The target is N-(5'-phosphoribosyl)anthranilate isomerase from a Saprospiraceae bacterium.

Target sequence: MIIKVCGLKDNQNIQDIIGLDIDWIGYNFYKPSSRYISSIPFINKKNHQKIIGVFVNASESTILQKVKNYNLDYIQLHGDESPEFCKNIKESIPLIKVFRVDNLFDFKLTKEYEFCDYFLFDTASTQYGGSGQKFDWSILDELDINVPFLLSGGIGPDDLDDILKFSHPNFKGIDINSKFEVSPGLKDISLLNGFLKQLKNDQNYLSINQQR

Starting minibinder: MSERIKEVLERDLNKFGFENLSEYKELKKQISDKELIEFIFLQFYDAMFDILEDYNLSSIFDEPEEEVKALYEYFFELLGKFLNAFFSGELDN

The two are predicted to dock like this:
Amino acid sequence: MIIKVCGLKDNQNIQDIIGLDIDWIGYNFYKPSSRYISSIPFINKKNHQKIIGVFVNASESTILQKVKNYNLDYIQLHGDESPEFCKNIKESIPLIKVFRVDNLFDFKLTKEYEFCDYFLFDTASTQYGGSGQKFDWSILDELDINVPFLLSGGIGPDDLDDILKFSHPNFKGIDINSKFEVSPGLKDISLLNGFLKQLKNDQNYLSINQQR
Amino acid sequence: MSERIKEVLERDLNKFGFENLSEYKELKKQISDKELIEFIFLQFYDAMFDILEDYNLSSIFDEPEEEVKALYEYFFELLGKFLNAFFSGELDN
């Protein structure tokens, strides 16, 4: 399972997160965000770890400049970016397209983006994005989603059972942020480490039981 | 190169440098001066693009080569002044 930690901006906090059992690191380049990263961090990431740049309706030139300067491995497009914009920029860098899910979300829209490397399904509304609410993941159970995807939006320490129970052929991981913070942009290392250890232990237990 | 661009860059790159000063002092204890200079360059370089974009001055990059060259020459002048002040101990206050 891919573990993505997003909303990182403080150099020491990023370095501490890199020491944990996580896969993807998210930098937010949306200036209105309290989690906006304003300077290149000095870090020594592990070889398997990926740096993800998060953008909302940014220009191609802004995106490509940040890709170069922050040495990004993926970009995550969290706004209203068109399929054509996404196709053009994917030629330069691997792409995660975010869909903000509510009760009215039309999943047919995802068909226009199937060229993306990953999808990320987040709880709808920028006004509620940091509110800590999950959408009902069961709406994905019957959907034919042909792109690897992550679940995001309000995932916290109490959601371990929901994570372990969720099953879809293309489900690849989770994106975690605000529910693991001391304050916006500063992750609680002890809380996150405890969650990661519990997630790993429970996955090993399920794996042993499936062998039987 | 316009006087507005020079004014904005001088003010806001200097502000950026001072805002990150304690990080640079801490890194100086941990990495070589060459590595630190390269890191400060990358930070200032990225900051220049953000500053120009914030003031809607990014069209300078679409200008003739002489204007873009003048921009980079001024950038390196500002960076050089900061680096000289930092490594001379002038910013230790």
């Amino acid at each position: 399972m891919i573990i993505k930690v997003c909303g990182l901006k403080d150099n020491q906090n990023i370095q501490d997160i890199i020491g944990l059992d996580i896969d993807w690191i998210g930098y937010n380049f949306y200036k209105p965000s309290s989690r906006y990263i304003s300077s290149i961090p000095f870090i020594n990431k592990k070889n398997h770890q990926k740096i993800i740049g998060v953008f909302v309706n940014a220009s191609e030139s802004t995106i490509l400049q940040k890709v170069k300067n922050y040495n990004l491995d993926y970009i995550q497009l969290h706004g209203d970016e068109s399929p054509e914009f996404c196709k053009n920029i994917k030629e330069s860098i691997p792409l995660i397209k975010v869909f903000r899910v509510d009760n009215l979300f039309d999943f047919k829209l995802t068909k226009e983006y199937e060229f993306c490397d990953y999808f990320l399904f987040d709880t709808a509304s920028t006004q509620y994005g940091g509110s800590g609410q999950k959408f009902d993941w069961s709406i994905l159970d019957e959907l034919d989603i042909n792109v690897p995807f992550l679940l995001s939006g309000g995932i916290g320490p109490d959601d371990l059972d929901d994570i372990l129970k969720f099953s879809h052929p293309n489900f690849k991981g989770i994106d975690i942020n605000s529910k693991f913070e001391v304050s916006p942009g500063l992750k609680d290392i002890s809380l996150l480490n405890g969650f990661l250890k519990q997630l790993k232990n429970d996955q090993n237990y399920l794996s042993i039981n499936q062998q039987r | 190169m316009s006087e507005r661009i020079k004014e904005v860059l001088e003010r806001d790159l200097n502000k950026f440098g001072f805002e990150n000063l304690s990080e640079y002092k801490e890194l100086k204890k941990q990495i070589s001066d060459k590595e630190l200079i390269e890191f400060i360059f990358l930070q200032f370089y990225d900051a220049m693009f953000d500053i120009l974009e914030d003031y809607n001055l990014s069209s300078i990059f679409d200008e003739p080569e002489e204007e873009v060259k003048a921009l980079y020459e001024y950038f390196f002048e500002l960076l050089g002044k900061f680096l000289n002040a930092f490594f001379s101990g002038e910013l230790d206050n």

All structures and binding effects described here are computed predictions rather than measurements.

## Mutant 1

In the starting binder, Leu27 rests on the target's Phe42, Phe39 covers its Ile40, Pro41 and Phe42, and Asp54 forms a salt bridge with its Lys31. What follows from p.Leu27Trp, p.Phe39Met and p.Asp54Glu?

The mutant is far inferior by the score and is dropped. With no reliable pose to inspect, one can only suspect that reshaping two hydrophobic side chains spoils their fit.

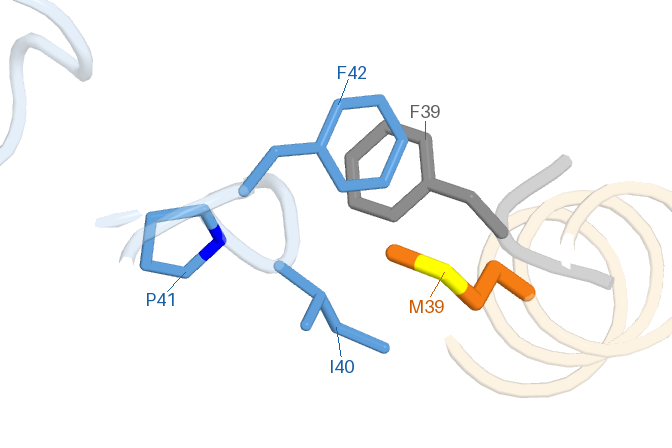
Binder swap p.Phe39Met beside target Ile40, Pro41 and Phe42, with the old side chain gray, the new one orange and target residues blue. Each close-up shows one of several predicted models, with close polar atoms joined by dashes; only those that persist from model to model count as bonds in the text.

## Mutant 2

Binder Asp46 touches the target's Ile40, pairs with its Lys66 and hydrogen-bonds to its Asn69 and Tyr70; binder Glu53 bonds to target Thr62. How do p.Phe39Val, p.Asp46Leu and p.Glu53Tyr fare?

They underperform badly in silico and are discarded. The binder cannot be placed with confidence, plausibly because valine covers less surface and leucine cannot replace aspartate's polar bonds.

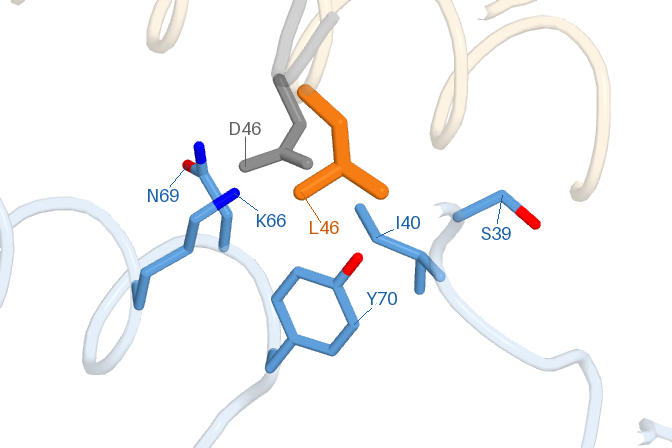
Binder swap p.Asp46Leu, overlaid on the earlier design's pose, with target Ser39, Ile40, Lys66, Asn69 and Tyr70.

## Mutant 3

On the binder's second helix, Gln43 hydrogen-bonds to the backbone of target Ile40, and Phe49 lies against target Gln65. What do p.Gln43Asn and p.Phe49Tyr do?

The pair is predicted to be beneficial, and this mutant becomes the parent, the best design so far. Asn43 keeps the bond and adds packing on Ile40, suggesting that the shorter amide fits more snugly. Tyr49 still meets Gln65. Binder Glu53 gains packing on target Thr62, while Asp46 loses its bond to target Tyr70.

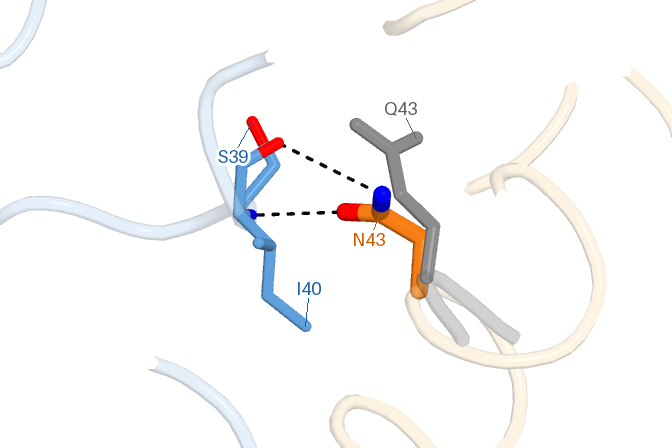
Binder swap p.Gln43Asn with target Ser39 and Ile40.

## Mutant 4

Binder Leu27 and Asp54 still engage the target's Phe42 and Lys31, respectively. What happens with p.Leu27Glu and p.Asp54Gln?

The swaps are predicted to destabilize the complex greatly, so the parent stays. No dependable pose emerges. Placing a charge beside an aromatic ring and removing a salt bridge could each contribute.

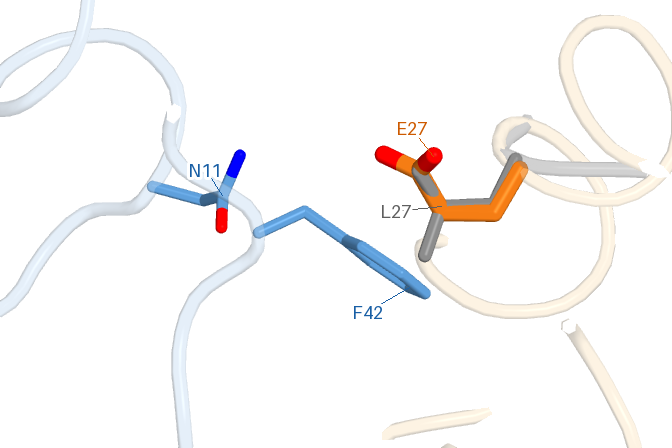
Binder swap p.Leu27Glu with target Asn11 and Phe42.

## Mutant 5

In the binder's first helix, Lys15 has no lasting target contact and Glu23 touches target Asn11. How do p.Lys15Glu and p.Glu23Leu compare with the parent?

The mutant outperforms it in silico and takes its place. Glu15 stays clear of the target, Leu23 still touches Asn11, and binder Glu53 loses its packing on target Thr62. These contacts do not explain the gain.

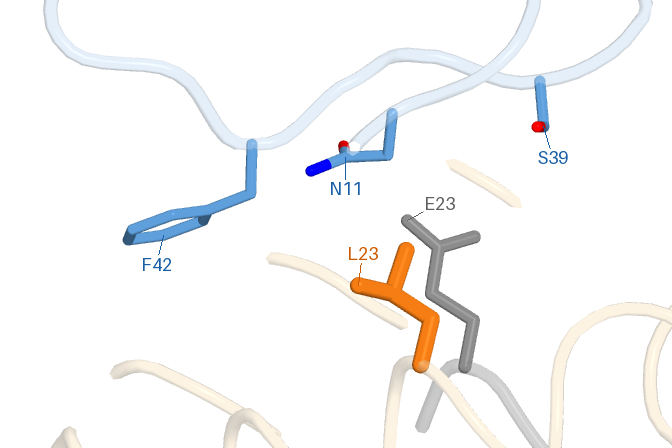
Binder swap p.Glu23Leu with target Asn11, Ser39 and Phe42.

## Mutant 6

The binder's loop residue Ile31 leans on target Phe42, which binder Glu35 only grazes. What comes of p.Ile31Met and p.Glu35Asp?

The result is inferior by the score and is set aside. Met31 still reaches Phe42, but Asp35 makes no consistent contact. Flexible methionine may support the ring less well than branched isoleucine.

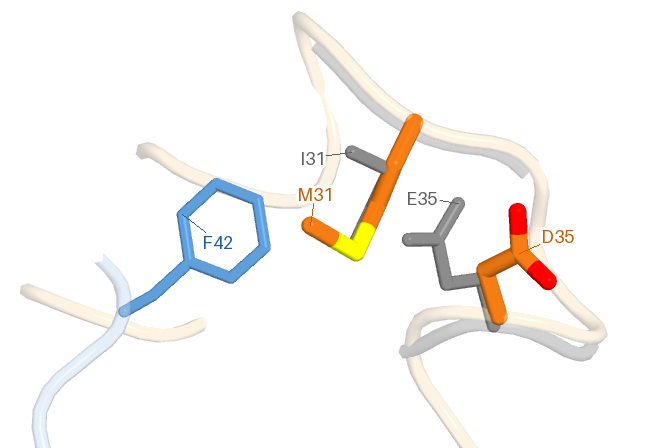
Binder swaps p.Ile31Met and p.Glu35Asp with target Phe42.

## Mutant 7

Binder Tyr24 makes no regular target contact, while Tyr49 rests on target Gln65. What is the effect of p.Tyr24Phe and p.Tyr49Gln?

They are predicted to stabilize the complex, and both pass into the new parent. Phe24 remains off the interface. Gln49 keeps the packing and hydrogen-bonds to target Asn69, while binder Asp46 and Asp50 gain bonds to Gln65. An amide may suit this polar patch, though Phe24 could also contribute.

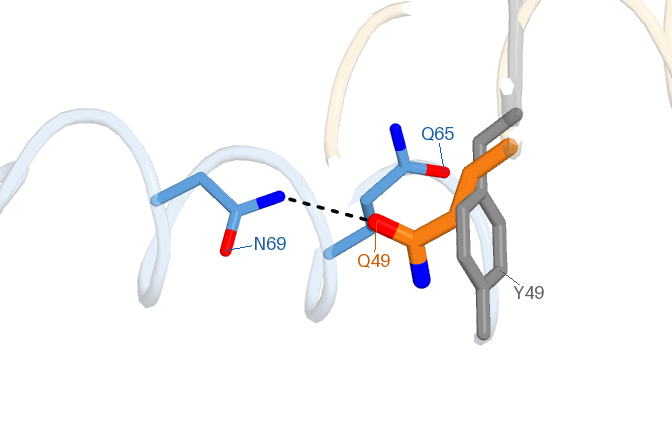
Binder swap p.Tyr49Gln with target Gln65 and Asn69.

## Mutant 8

Binder Gln49 meets the target's Gln65 and Asn69; Asp50 bonds to that Gln65 and pairs with target Lys66. Where do p.Gln49Ser and p.Asp50Gly lead?

This mutant underperforms in silico and is not kept. Ser49 bonds to Gln65 but misses Asn69, Gly50 merely brushes target Lys31, and binder Asp46 loses a bond to Gln65. The missing salt bridge probably matters, and glycine may also loosen the helix.

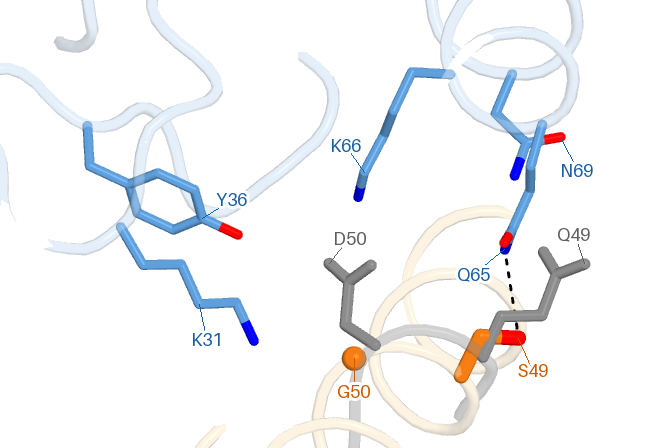
Binder swaps p.Asp50Gly and p.Gln49Ser with target Lys31, Tyr36, Gln65, Lys66 and Asn69.

## Mutant 9

Binder Phe16 sits against target Ser39, and Leu42 against target Ile40 and Asn69. How does the complex respond to p.Phe16Gln and p.Leu42Gln?

The swaps are predicted to be deleterious, leaving the parent in place. Gln16 bonds to the backbone of target Ser38, but Gln42 hardly reaches Ile40, and binder Asn43 stops packing there. Binder Asp46 trades a bond to target Gln65 for one to Tyr70. The new bonds apparently cannot repay the lost packing.

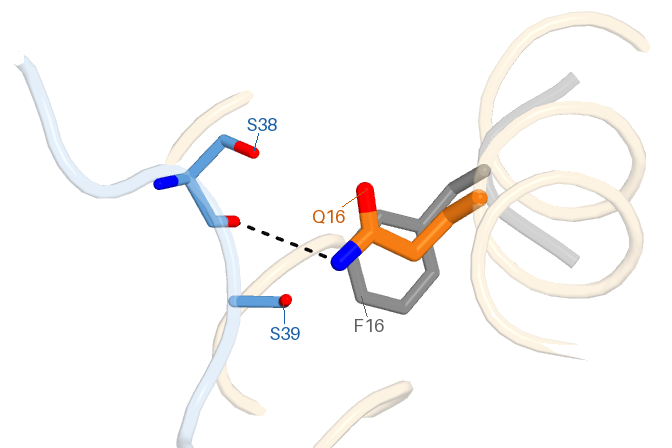
Binder swap p.Phe16Gln with target Ser38 and Ser39.

## Mutant 10

Binder Asp46 engages the target's Ile40, Gln65, Lys66 and Asn69, and Glu53 bonds to its Thr62. What do p.Asp46Glu and p.Glu53Arg bring?

They are predicted to be neutral, and the parent is retained. Glu46 keeps the salt bridge and a bond to Gln65, loses the Asn69 bond and packs on target Tyr70. Arg53 bonds to Thr62 and Gln65. Preserving the acid at 46 may be enough, or gains and losses may cancel.

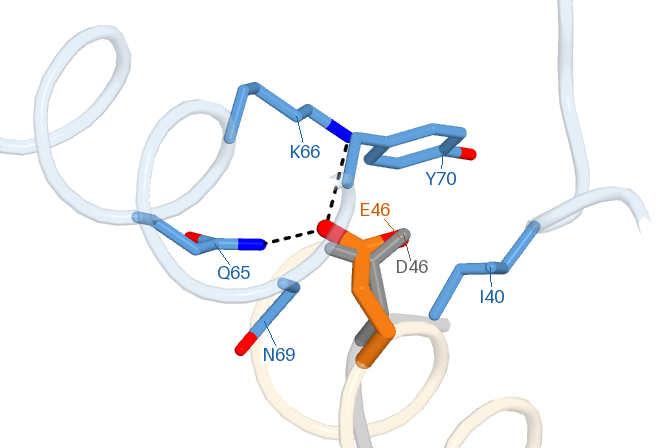
Binder swap p.Asp46Glu with target Ile40, Gln65, Lys66, Asn69 and Tyr70.

## Mutant 11

Binder Ile31 touches the target's Phe42, Leu42 its Ile40 and Asn69, and Gln49 its Gln65 and Asn69. How do p.Ile31Ala, p.Leu42Val and p.Gln49Phe perform?

By the score they are far inferior, and none is kept. Ala31 leaves Phe42, Val42 reaches only Ile40, and Phe49 only Gln65. Binder Asp46 also loses Ile40, and Asp50 its bond to Gln65. Shortening two hydrophobic side chains likely leaves gaps.

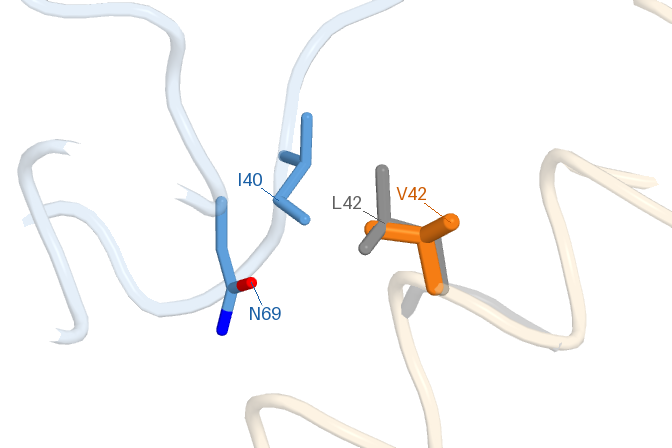
Binder swap p.Leu42Val with target Ile40 and Asn69.

## Mutant 12

Binder Ser22 and Lys34 lack stable target contacts, unlike Gln49 at the target's Gln65 and Asn69. What about p.Ser22Pro, p.Lys34Glu and p.Gln49Phe?

The mutant roughly matches the parent in silico and does not replace it. Pro22 and Glu34 stay off the interface. Phe49 packs on Gln65, but the bond to Asn69 disappears, as do the Gln65 bonds of binder Asp46 and Asp50 and binder Leu42's packing on target Ile40. Phenylalanine thus seems tolerable, pointing to the other swaps in mutant 11.

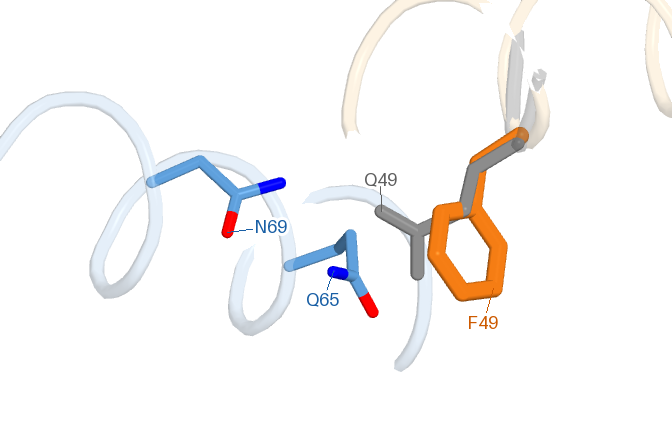
Binder swap p.Gln49Phe with target Gln65 and Asn69.

## Mutant 13

Binder Leu27 and Phe39 share target Phe42, with Phe39 also covering target Ile40 and Pro41. What results from p.Leu27Glu and p.Phe39Thr?

The predicted effect is strongly deleterious, and the parent stands. Glu27 only skims the target's Asn11, Ile40 and Phe42, Thr39 scarcely meets Phe42, and binder Phe16 loses target Ser39. Polar replacements probably leave this hydrophobic loop poorly covered.

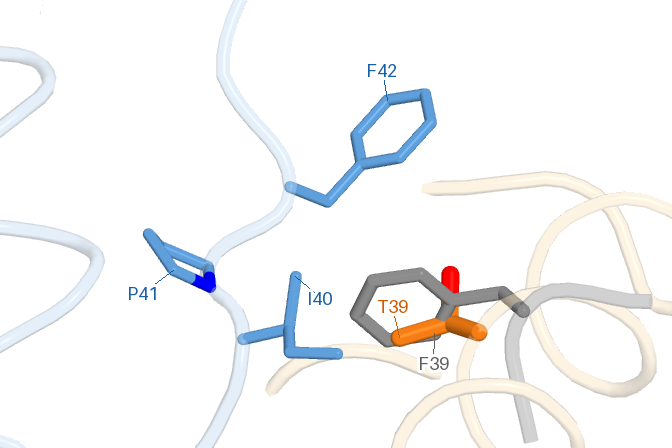
Binder swap p.Phe39Thr with target Ile40, Pro41 and Phe42.

## Mutant 14

Binder Phe16 contacts the target's Ser39, and Asp50 its Gln65 and Lys66. How do p.Phe16Trp and p.Asp50Ala turn out?

They underperform by a wide margin in silico and are rejected. Trp16 keeps Ser39 and bonds to target Ser38's backbone, while Ala50 barely reaches Lys66. Binder Leu42 loses target Ile40, and Asp46 exchanges a Gln65 bond for one to target Tyr70. As in mutant 8, the lost salt bridge is a suspect, although tryptophan's bulk may contribute.

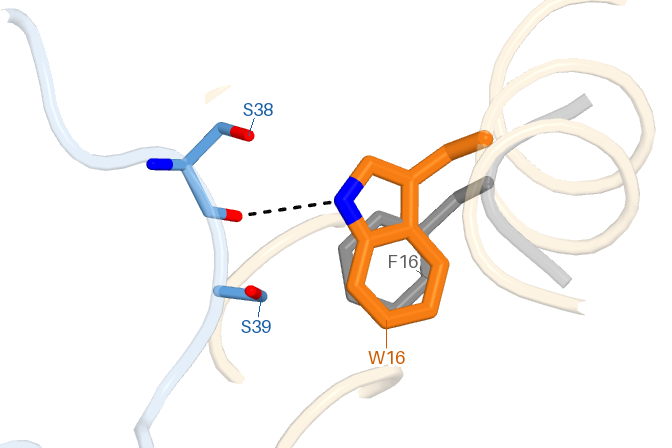
Binder swap p.Phe16Trp with target Ser38 and Ser39.

## Mutant 15

Binder Leu27 touches target Phe42, Asp54 pairs with target Lys31, and Asp62, in the third helix, has no persistent target contact. What do p.Leu27Val, p.Asp54Glu and p.Asp62Asn achieve?

The mutant is superior by the score and becomes the parent. Val27 still meets Phe42, now joined by binder Gln30; Glu54 preserves the salt bridge, and Asn62 stays off the interface. The smaller valine may let the helix settle closer. Glu54's presence here suggests that mutant 1 suffers from its other swaps.

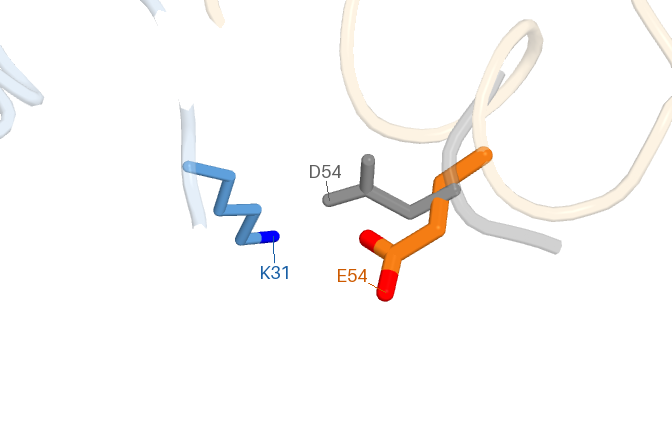
Binder swap p.Asp54Glu with target Lys31.

## What the predictions favor

Mutant 15 is the best overall, far superior to the start by the score, with a confidently modelled interface. It carries p.Lys15Glu, p.Leu23 in place of glutamate, p.Tyr24Phe, p.Leu27Val, p.Gln43Asn, p.Phe49Gln, p.Asp54Glu and p.Asp62Asn.

Final sequence: MSERIKEVLERDLNEFGFENLSLFKEVKKQISDKELIEFIFLNFYDAMQDILEEYNLSSIFNEPEEEVKALYEYFFELLGKFLNAFFSGELDN

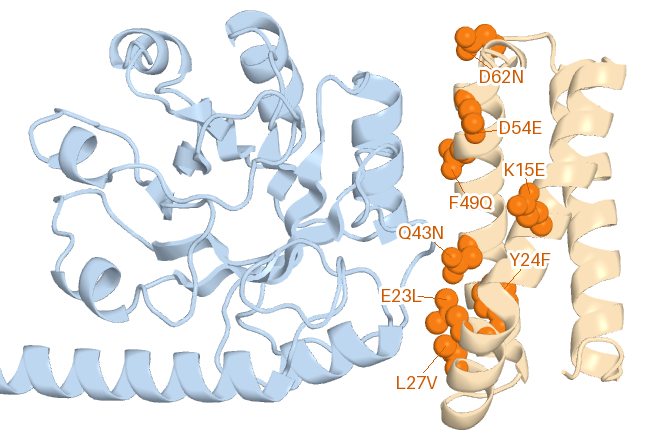
The final complex, with the target pale blue, the binder pale orange and side chains that differ from the start as orange spheres.

Because the swaps come in groups, preferences at single positions are inferences. Around the target's Ile40, Pro41 and Phe42, the predictions favor hydrophobic cover from the binder: phenylalanine at 39, isoleucine at 31, leucine at 42, and valine or leucine at 27. Binder Asn43 supplies a bond to the backbone of target Ile40, and binder Phe16 rests on target Ser39.

Along the target's Gln65, Lys66 and Asn69, they favor acids at binder positions 46 and 50, with glutamine at 49, though that position also tolerates an aromatic ring. Another acid at 54 pairs with target Lys31.

They disfavor designs that remove those acids, put glutamate or tryptophan at 27, replace Phe16 or Phe39, or give up the branched side chains of Ile31 and Leu42 for smaller, polar or more flexible ones.